Engineer: A proline sits in one of the target's loops, between a tyrosine and a glutamate. The protein is MutT, a NUDIX-family 8-oxo-dGTP pyrophosphatase from the Rhizobium/Agrobacterium group, and the binder is a 63-residue minibinder.

Target sequence: MKRGSKAVKISSEPSVIEQAGALCFRITADGTKEMLLVGSRRNGRWGLPKGHMDPGETSHAAAAREAFEEAGIRGTISEAIVGSFLYSKDSSPSRYRVIVHELSVTSVEDSYPETGLRAREWFSLEQAREIAGHDGLRTLLSSIV

Starting binder: QLDDDELFEKFMRHFEELLDNGMDPGELLRYIDRKERYPDDDEDREEFRLRFRAFEEVMRRRQ

The predicted pose of the binder on its target:
Amino acid sequence: MKRGSKAVKISSEPSVIEQAGALCFRITADGTKEMLLVGSRRNGRWGLPKGHMDPGETSHAAAAREAFEEAGIRGTISEAIVGSFLYSKDSSPSRYRVIVHELSVTSVEDSYPETGLRAREWFSLEQAREIAGHDGLRTLLSSIV
Amino acid sequence: QLDDDELFEKFMRHFEELLDNGMDPGELLRYIDRKERYPDDDEDREEFRLRFRAFEEVMRRRQ
């Protein structure tokens, strides 16, 4: 009896769910580089705009879409992967892996799908590294310039 | 917390604004469908129904 496909699986472990997220950067008028963080709807924990990919959607397309949907951000999304991080939700035994792409901000909209549902703030890179709410995200932010 | 009628009207007003500002109706529908498939922690099923009904009503009024 051929049950080989079952033999390589660890069925009792939590699944890892793939998501995409955007590191949204802008340069202020005085030349300072800032990045956008959003607060989670549940507890206000600071993180990236992020979410699930639609069927057939690339991770960079999803990252750009989530930046608009969650934060009203439009810009140029890079196809290059900056990195990834893991996080967990209190409501789920699953872990989430967020594939991260950089977005150069060109506009900030006041009307978007999640207007008013999440805090939206700009931080210096140093501030973002300190305030980010997930260990994996803080590690990722510490690895970039 | 808003009651169902107030929440429904809030969704309708919001979706009208998004569409008036140029959001593609297909993108908005995909957003709504994605939220039903992957709900945020504290959303309930009645909120999903109201959101979808509001989208349908807005599209009906604009056609």

How do they meet?

Analyst: Every structure and outcome here is predicted, not measured. That proline is the target's P113, and the binder's H14, L18, M23 and Y31 gather around it. The binder's R34 and K35 pair with target acids, while its D40 reaches the target's R41. Each step is compared with the parent, the best design so far.

Engineer: What does Y38->H do, in the binder loop after helix 2?

Analyst: It is computed to be neutral. Histidine rests against the target's H52 as tyrosine does, suggesting that a smaller ring serves equally well. The parent stays.

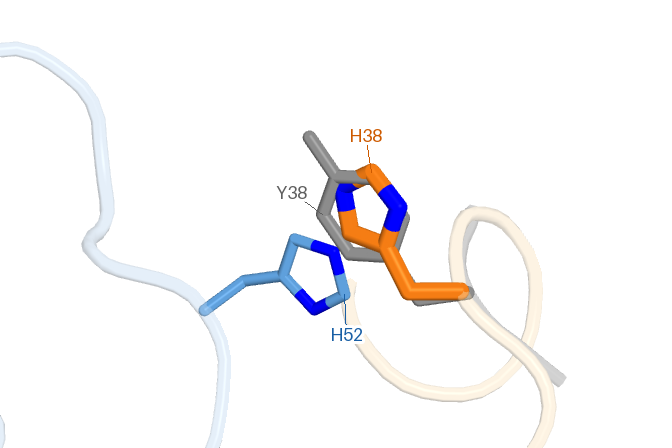
Y38->H beside target H52, with the old side chain gray, the new one orange and target residues blue. Dashes in these pictures mark polar contacts in a single prediction; the discussion ignores those that don't recur across predictions.

Engineer: And L18->I, K35->Y, E43->V and E47->K together?

Analyst: That is a predicted loss. The binder's L18 lies against target S111, Y112 and P113, which isoleucine only grazes. Tyrosine at 35 gives up the salt bridge to target E114, and positions 43 and 47 lose their faint contact with target R41. Looser packing and lost charge pairing could both contribute.

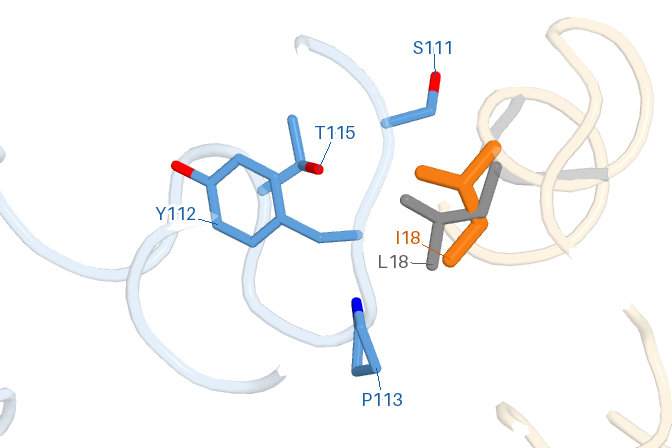
L18->I near target S111, Y112, P113 and T115, with the old binder laid onto the new pose.

Engineer: How about L18->V, M23->G, Y31->D and Y38->F?

Analyst: The predicted loss is large, and the pose moves. Valine and glycine strip away much of the binder's packing around target P113 and F68. The binder's Y31 hydrogen-bonds to target E114, whereas aspartate puts a negative charge near both E114 and E69, probably causing repulsion. F38 keeps the contact with target H52.

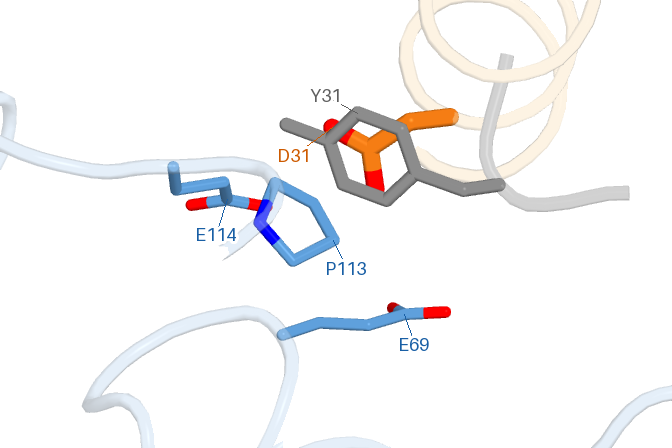
Y31->D with target E69, P113 and E114.

Engineer: What comes of E17->K, in helix 1?

Analyst: The prediction is essentially unchanged. Glutamate leans on target S111 and lysine only brushes it, so neither that contact nor the charge seems important here.

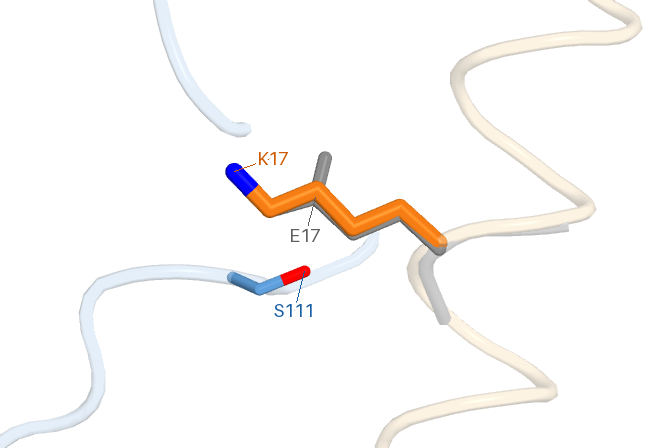
E17->K beside target S111.

Engineer: Take K35->R, Y38->R, D40->E and E47->V.

Analyst: Together they are computed to be strongly unfavorable. The binder's R35 adds salt bridges to target E66 and E70, and R38 still meets H52. However, position 40 loses its bridge to target R41, and valine removes another acid near that arginine. Neglecting R41 may be the cost, though no substitution is isolated.

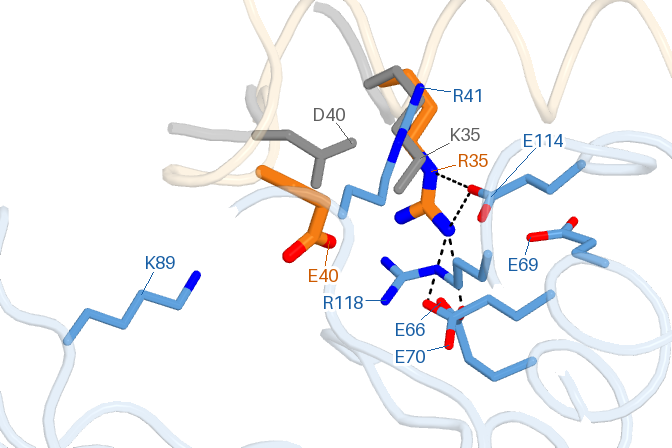
D40->E and K35->R among target R41, E66, E69, E70, K89, E114 and R118.

Engineer: What about N21->S, R34->N, Y38->N and D41->E?

Analyst: The set gives a predicted loss. The binder's S21 still hydrogen-bonds to target S111, N38 still touches H52, and E41 gains a bond to Y96. At binder position 34, salt bridges to target D54 and E69 give way to a hydrogen bond with D54. Asparagine's short reach might matter, but the blame cannot be divided.

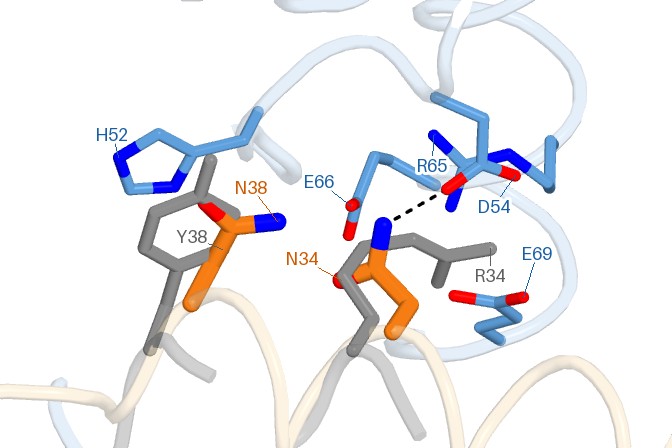
R34->N and Y38->N with target H52, D54, R65, E66 and E69.

Engineer: And M23->L, E43->M, D44->E and E47->T?

Analyst: These bring a predicted gain and form the new parent. In a shifted pose, the binder's L23 keeps methionine's contacts with target F68 and P113 and adds S111 and Y112. In helix 3, E44 reaches target R41, which the shorter aspartate does not. M43 and T47 make no lasting contact. Broader packing and the new salt bridge are plausible causes, neither tested alone.

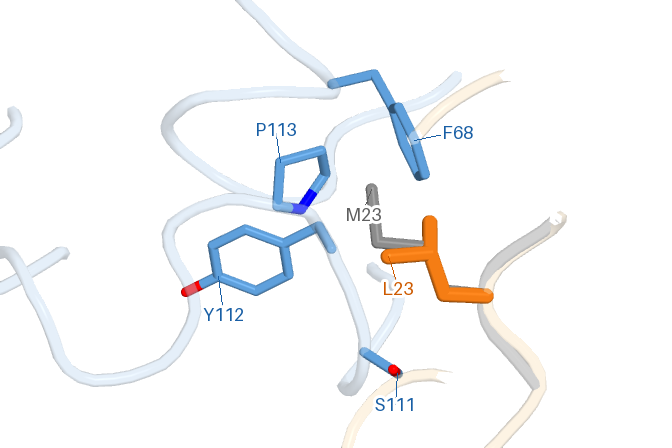
M23->L with target F68, S111, Y112 and P113, the old binder laid onto the new pose.

Engineer: From that parent, what do L23->H, E27->M, R37->S and E44->R do?

Analyst: They produce a large predicted loss, with the binder repositioned. Of leucine's partners, H23 keeps only target F68. M27 and S37 give up salt bridges to target R74 and D54, respectively. Arginine at 44 loses the bridge to target R41 and approaches R42, so attraction probably turns to repulsion.

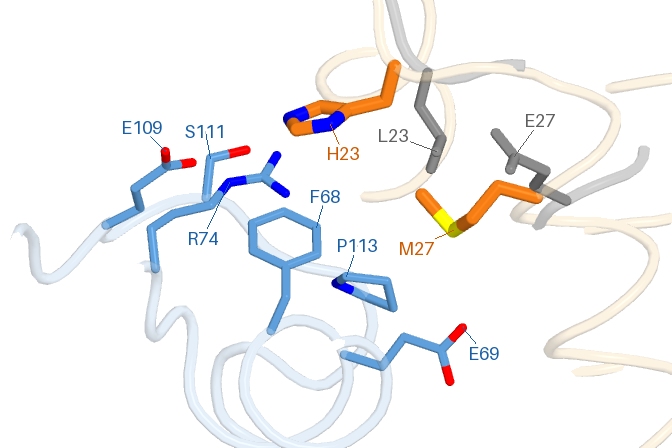
L23->H and E27->M near target F68, E69, R74, E109, S111 and P113, the old binder laid onto the new pose.

Engineer: How do L18->H, L23->I, R37->L and E44->K fare?

Analyst: They are computed to be very unfavorable. The binder cannot be placed reliably, so its new contacts are unknown. The substitutions alter both leucines facing the target's P113 loop and remove the partners of target D54 and R41, any of which could matter.

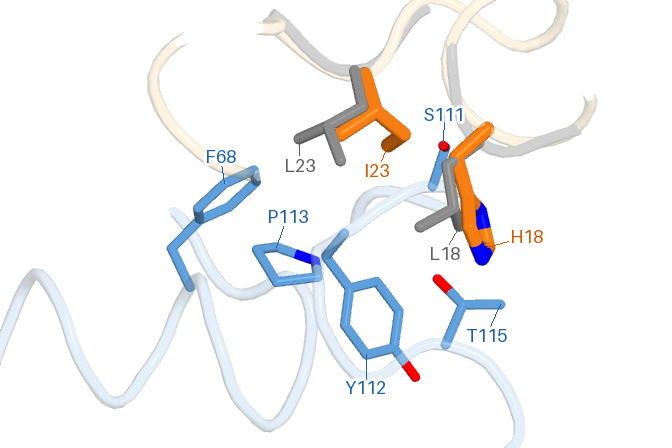
L18->H and L23->I near target F68, S111, Y112, P113 and T115, the variant laid onto the earlier design's pose.

Engineer: What about T47->E, in helix 3?

Analyst: It is computed to be favorable and is carried forward. Threonine has no stable partner, whereas the restored glutamate joins the binder's E44 in pairing with target R41. An arginine can engage two carboxylates, which likely explains the gain. The same glutamate only grazes R41 in the starting design, so its surroundings seem to matter. The binder's H14 also regains a hydrogen bond to the backbone of target Y112.

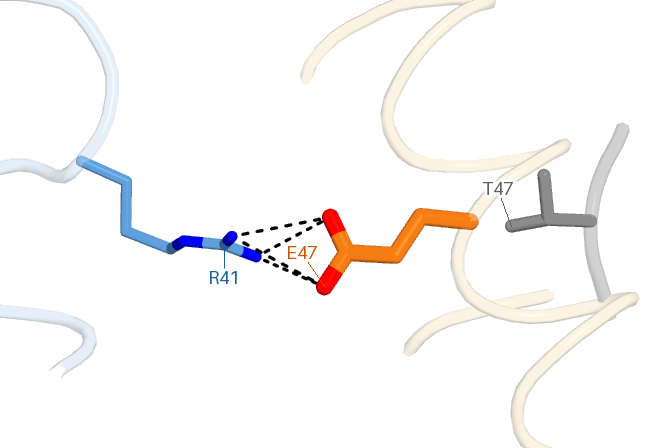
T47->E beside target R41.

Engineer: Then H14->Y, R30->K, K35->P and E47->N?

Analyst: A large predicted loss follows, with no trustworthy pose. In the parent, H14 bonds to the backbone of target Y112 and P113, K35 pairs with target E70 and E114, and E47 pairs with target R41. All three are replaced, along with the peripheral R30, and proline may also distort helix 2.

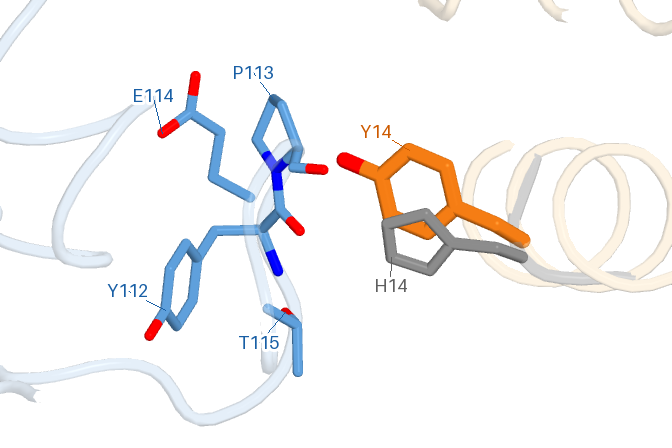
H14->Y near target Y112, P113, E114 and T115, the variant laid onto the earlier design's pose.

Engineer: What happens with E17->N, L50->I, R51->Q and E56->F?

Analyst: The combination is computed to be unfavorable. The binder's Q51 turns a like-charge encounter with target R41 into a hydrogen bond, which looks helpful. Yet the pose shifts, N17 drops the bond to target S111, and the binder's K35 loses target E70. Positions 50 and 56 stay off the interface, and the cause is unclear.

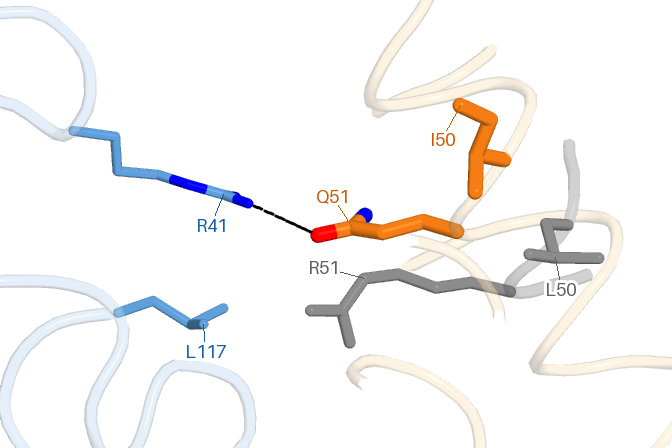
R51->Q and L50->I with target R41 and L117.

Engineer: And Q1->H, E17->N, Y38->N and E44->M?

Analyst: Here the predicted loss is large. Binder positions 17, 38 and 44 let go of target S111, H52 and R41, respectively, while position 1 stays free. As the pose changes, the binder's K35 also loses both salt bridges. Losing several anchors at once is the likely explanation.

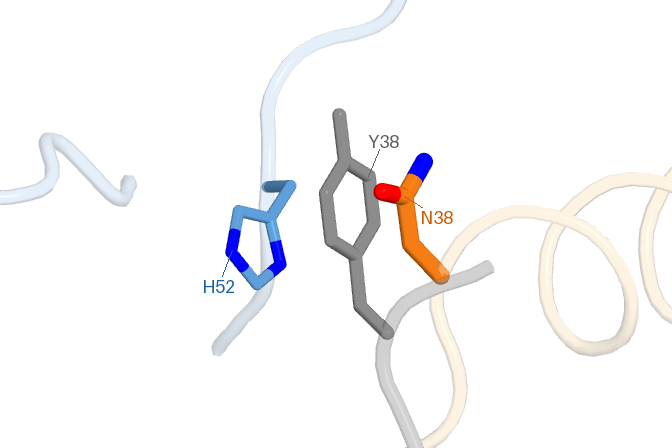
Y38->N near target H52.

Engineer: What does N21->A do, in helix 1?

Analyst: There is no real predicted change, and the parent stands. Alanine cannot make asparagine's hydrogen bond to target S111, and the binder's E17 loses its bond there too. Both appear dispensable.

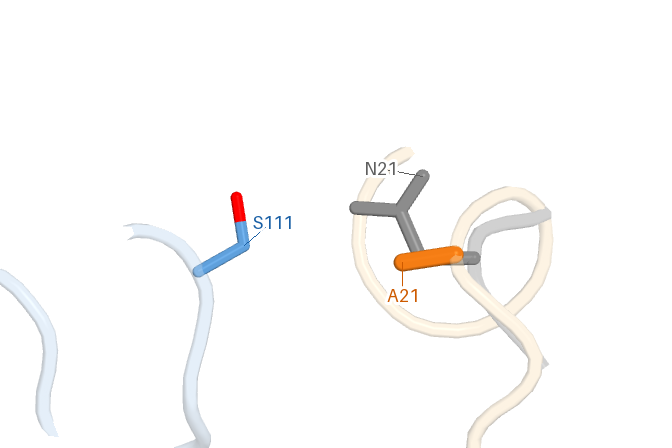
N21->A beside target S111.

Engineer: And Q63->A, at the binder's C-terminus?

Analyst: That is computed to be neutral. Neither side chain engages the target, so the interface has little to respond to.

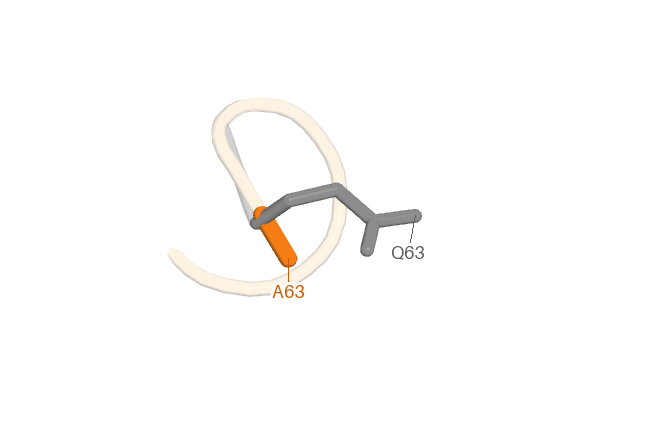
Q63->A, with no target residue close enough to draw.

Engineer: How does E27->H turn out, in helix 2?

Analyst: It registers as a predicted loss. Glutamate has no consistent contact in this parent, while histidine settles against target F68 and hydrogen-bonds to E69. Farther away, though, the binder's D40 loses target K89 and comes close to the acidic E114. The new contacts may come at the expense of the wider fit.

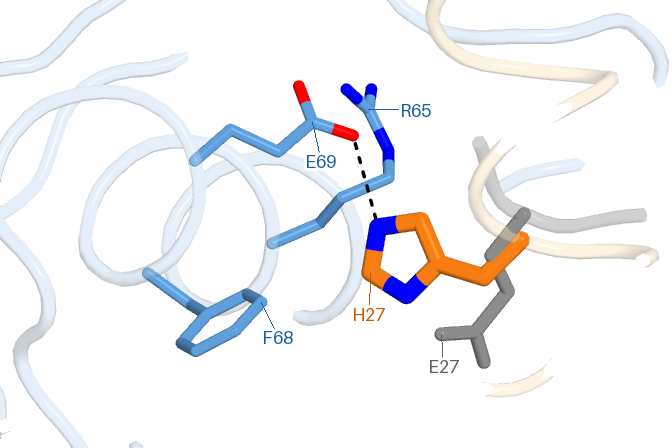
E27->H with target R65, F68 and E69.

Engineer: What of R34->Q, D40->E, E44->F and F48->Y?

Analyst: They are computed to be unfavorable, and the pose shifts. The binder's Q34 exchanges salt bridges to target D54, E66 and E69 for a bond to the H52 backbone. E40 pairs with target R118 but sits near the acids E70 and E114. F44 cannot form a salt bridge with target R41, and position 48 remains marginal. Poorer charge matching is a reasonable guess.

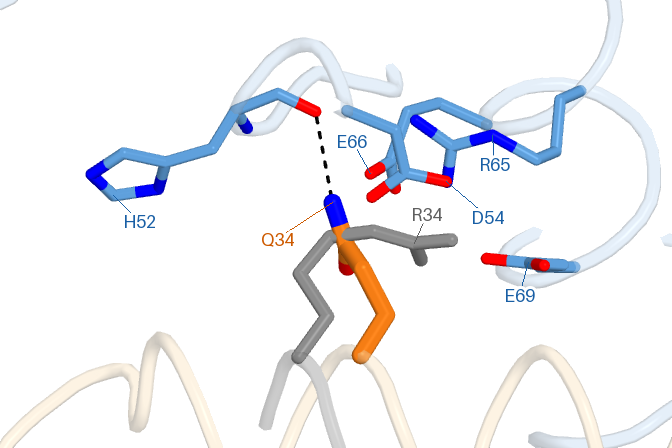
R34->Q among target H52, D54, R65, E66 and E69.

Engineer: And R34->M by itself?

Analyst: The predicted outcome is level with the parent, which is kept. Methionine forfeits the salt bridges but lies against target H52 and D54, and it removes a positive charge near target R65. Packing and reduced repulsion may compensate. Charge at 34 therefore looks optional, so its removal alone is unlikely to explain the losses with asparagine and glutamine.

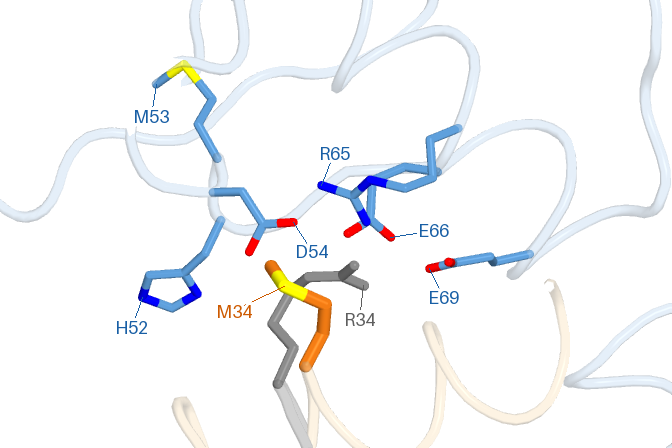
R34->M with target H52, M53, D54, R65, E66 and E69.

Engineer: What about G26->A, E27->G, E46->R and Q63->A?

Analyst: This step is a predicted loss. None of these binder positions holds onto the target before or after, so the contacts offer little explanation. Glycine might loosen helix 2, but that is conjecture.

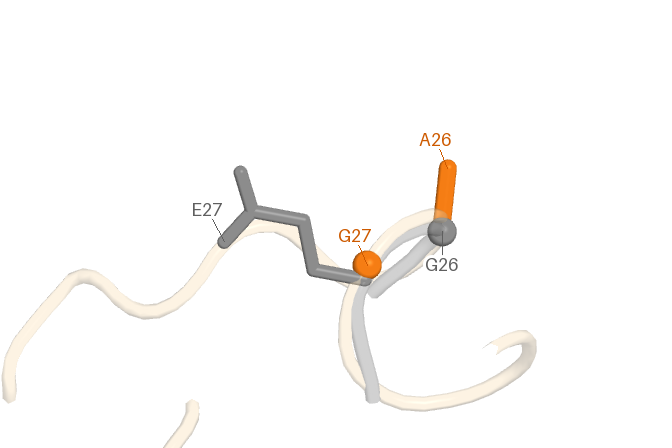
G26->A and E27->G, with no target residue close enough to draw.

Engineer: Which design comes out ahead?

Analyst: The parent formed by T47->E, a predicted gain over the start with a confidently modelled interface. Its net substitutions are M23->L, E43->M and D44->E, since position 47 returns to glutamate.

Its sequence: QLDDDELFEKFMRHFEELLDNGLDPGELLRYIDRKERYPDDDMEREEFRLRFRAFEEVMRRRQ

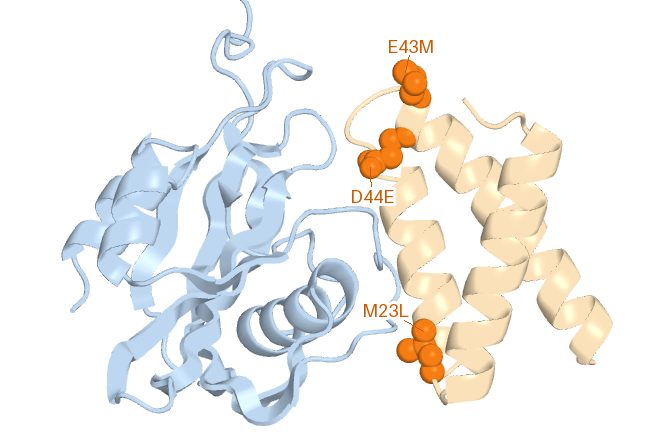
The whole final complex, with the target pale blue, the binder pale orange and side chains that differ from the start as orange spheres.

Engineer: So what does this target want from a binder?

Analyst: The predictions favor acids facing the target's basic residues: glutamates at binder positions 44 and 47 for R41, and aspartates at 40 and 41 for K89 and R42. Only E47's benefit is isolated.

Around the target's P113 loop, they favor keeping H14 for backbone hydrogen bonds, leucines at 18 and 23 for shape, Y31 for packing and its bond to E114, and K35 for E70 and E114. That evidence comes from combined substitutions. Binder position 34 accepts a long side chain, arginine or methionine, and 38 accepts tyrosine or histidine against target H52. Positions 17, 21 and 63 look tolerant.

The predictions argue against histidine at 27 and, less directly, against an acid at 31, proline in helix 2, shrinking the hydrophobic residues near target P113, and placing basic residues at 44 or 47. Extra contacts do not guarantee a predicted gain, so each needs weighing against what it disturbs elsewhere.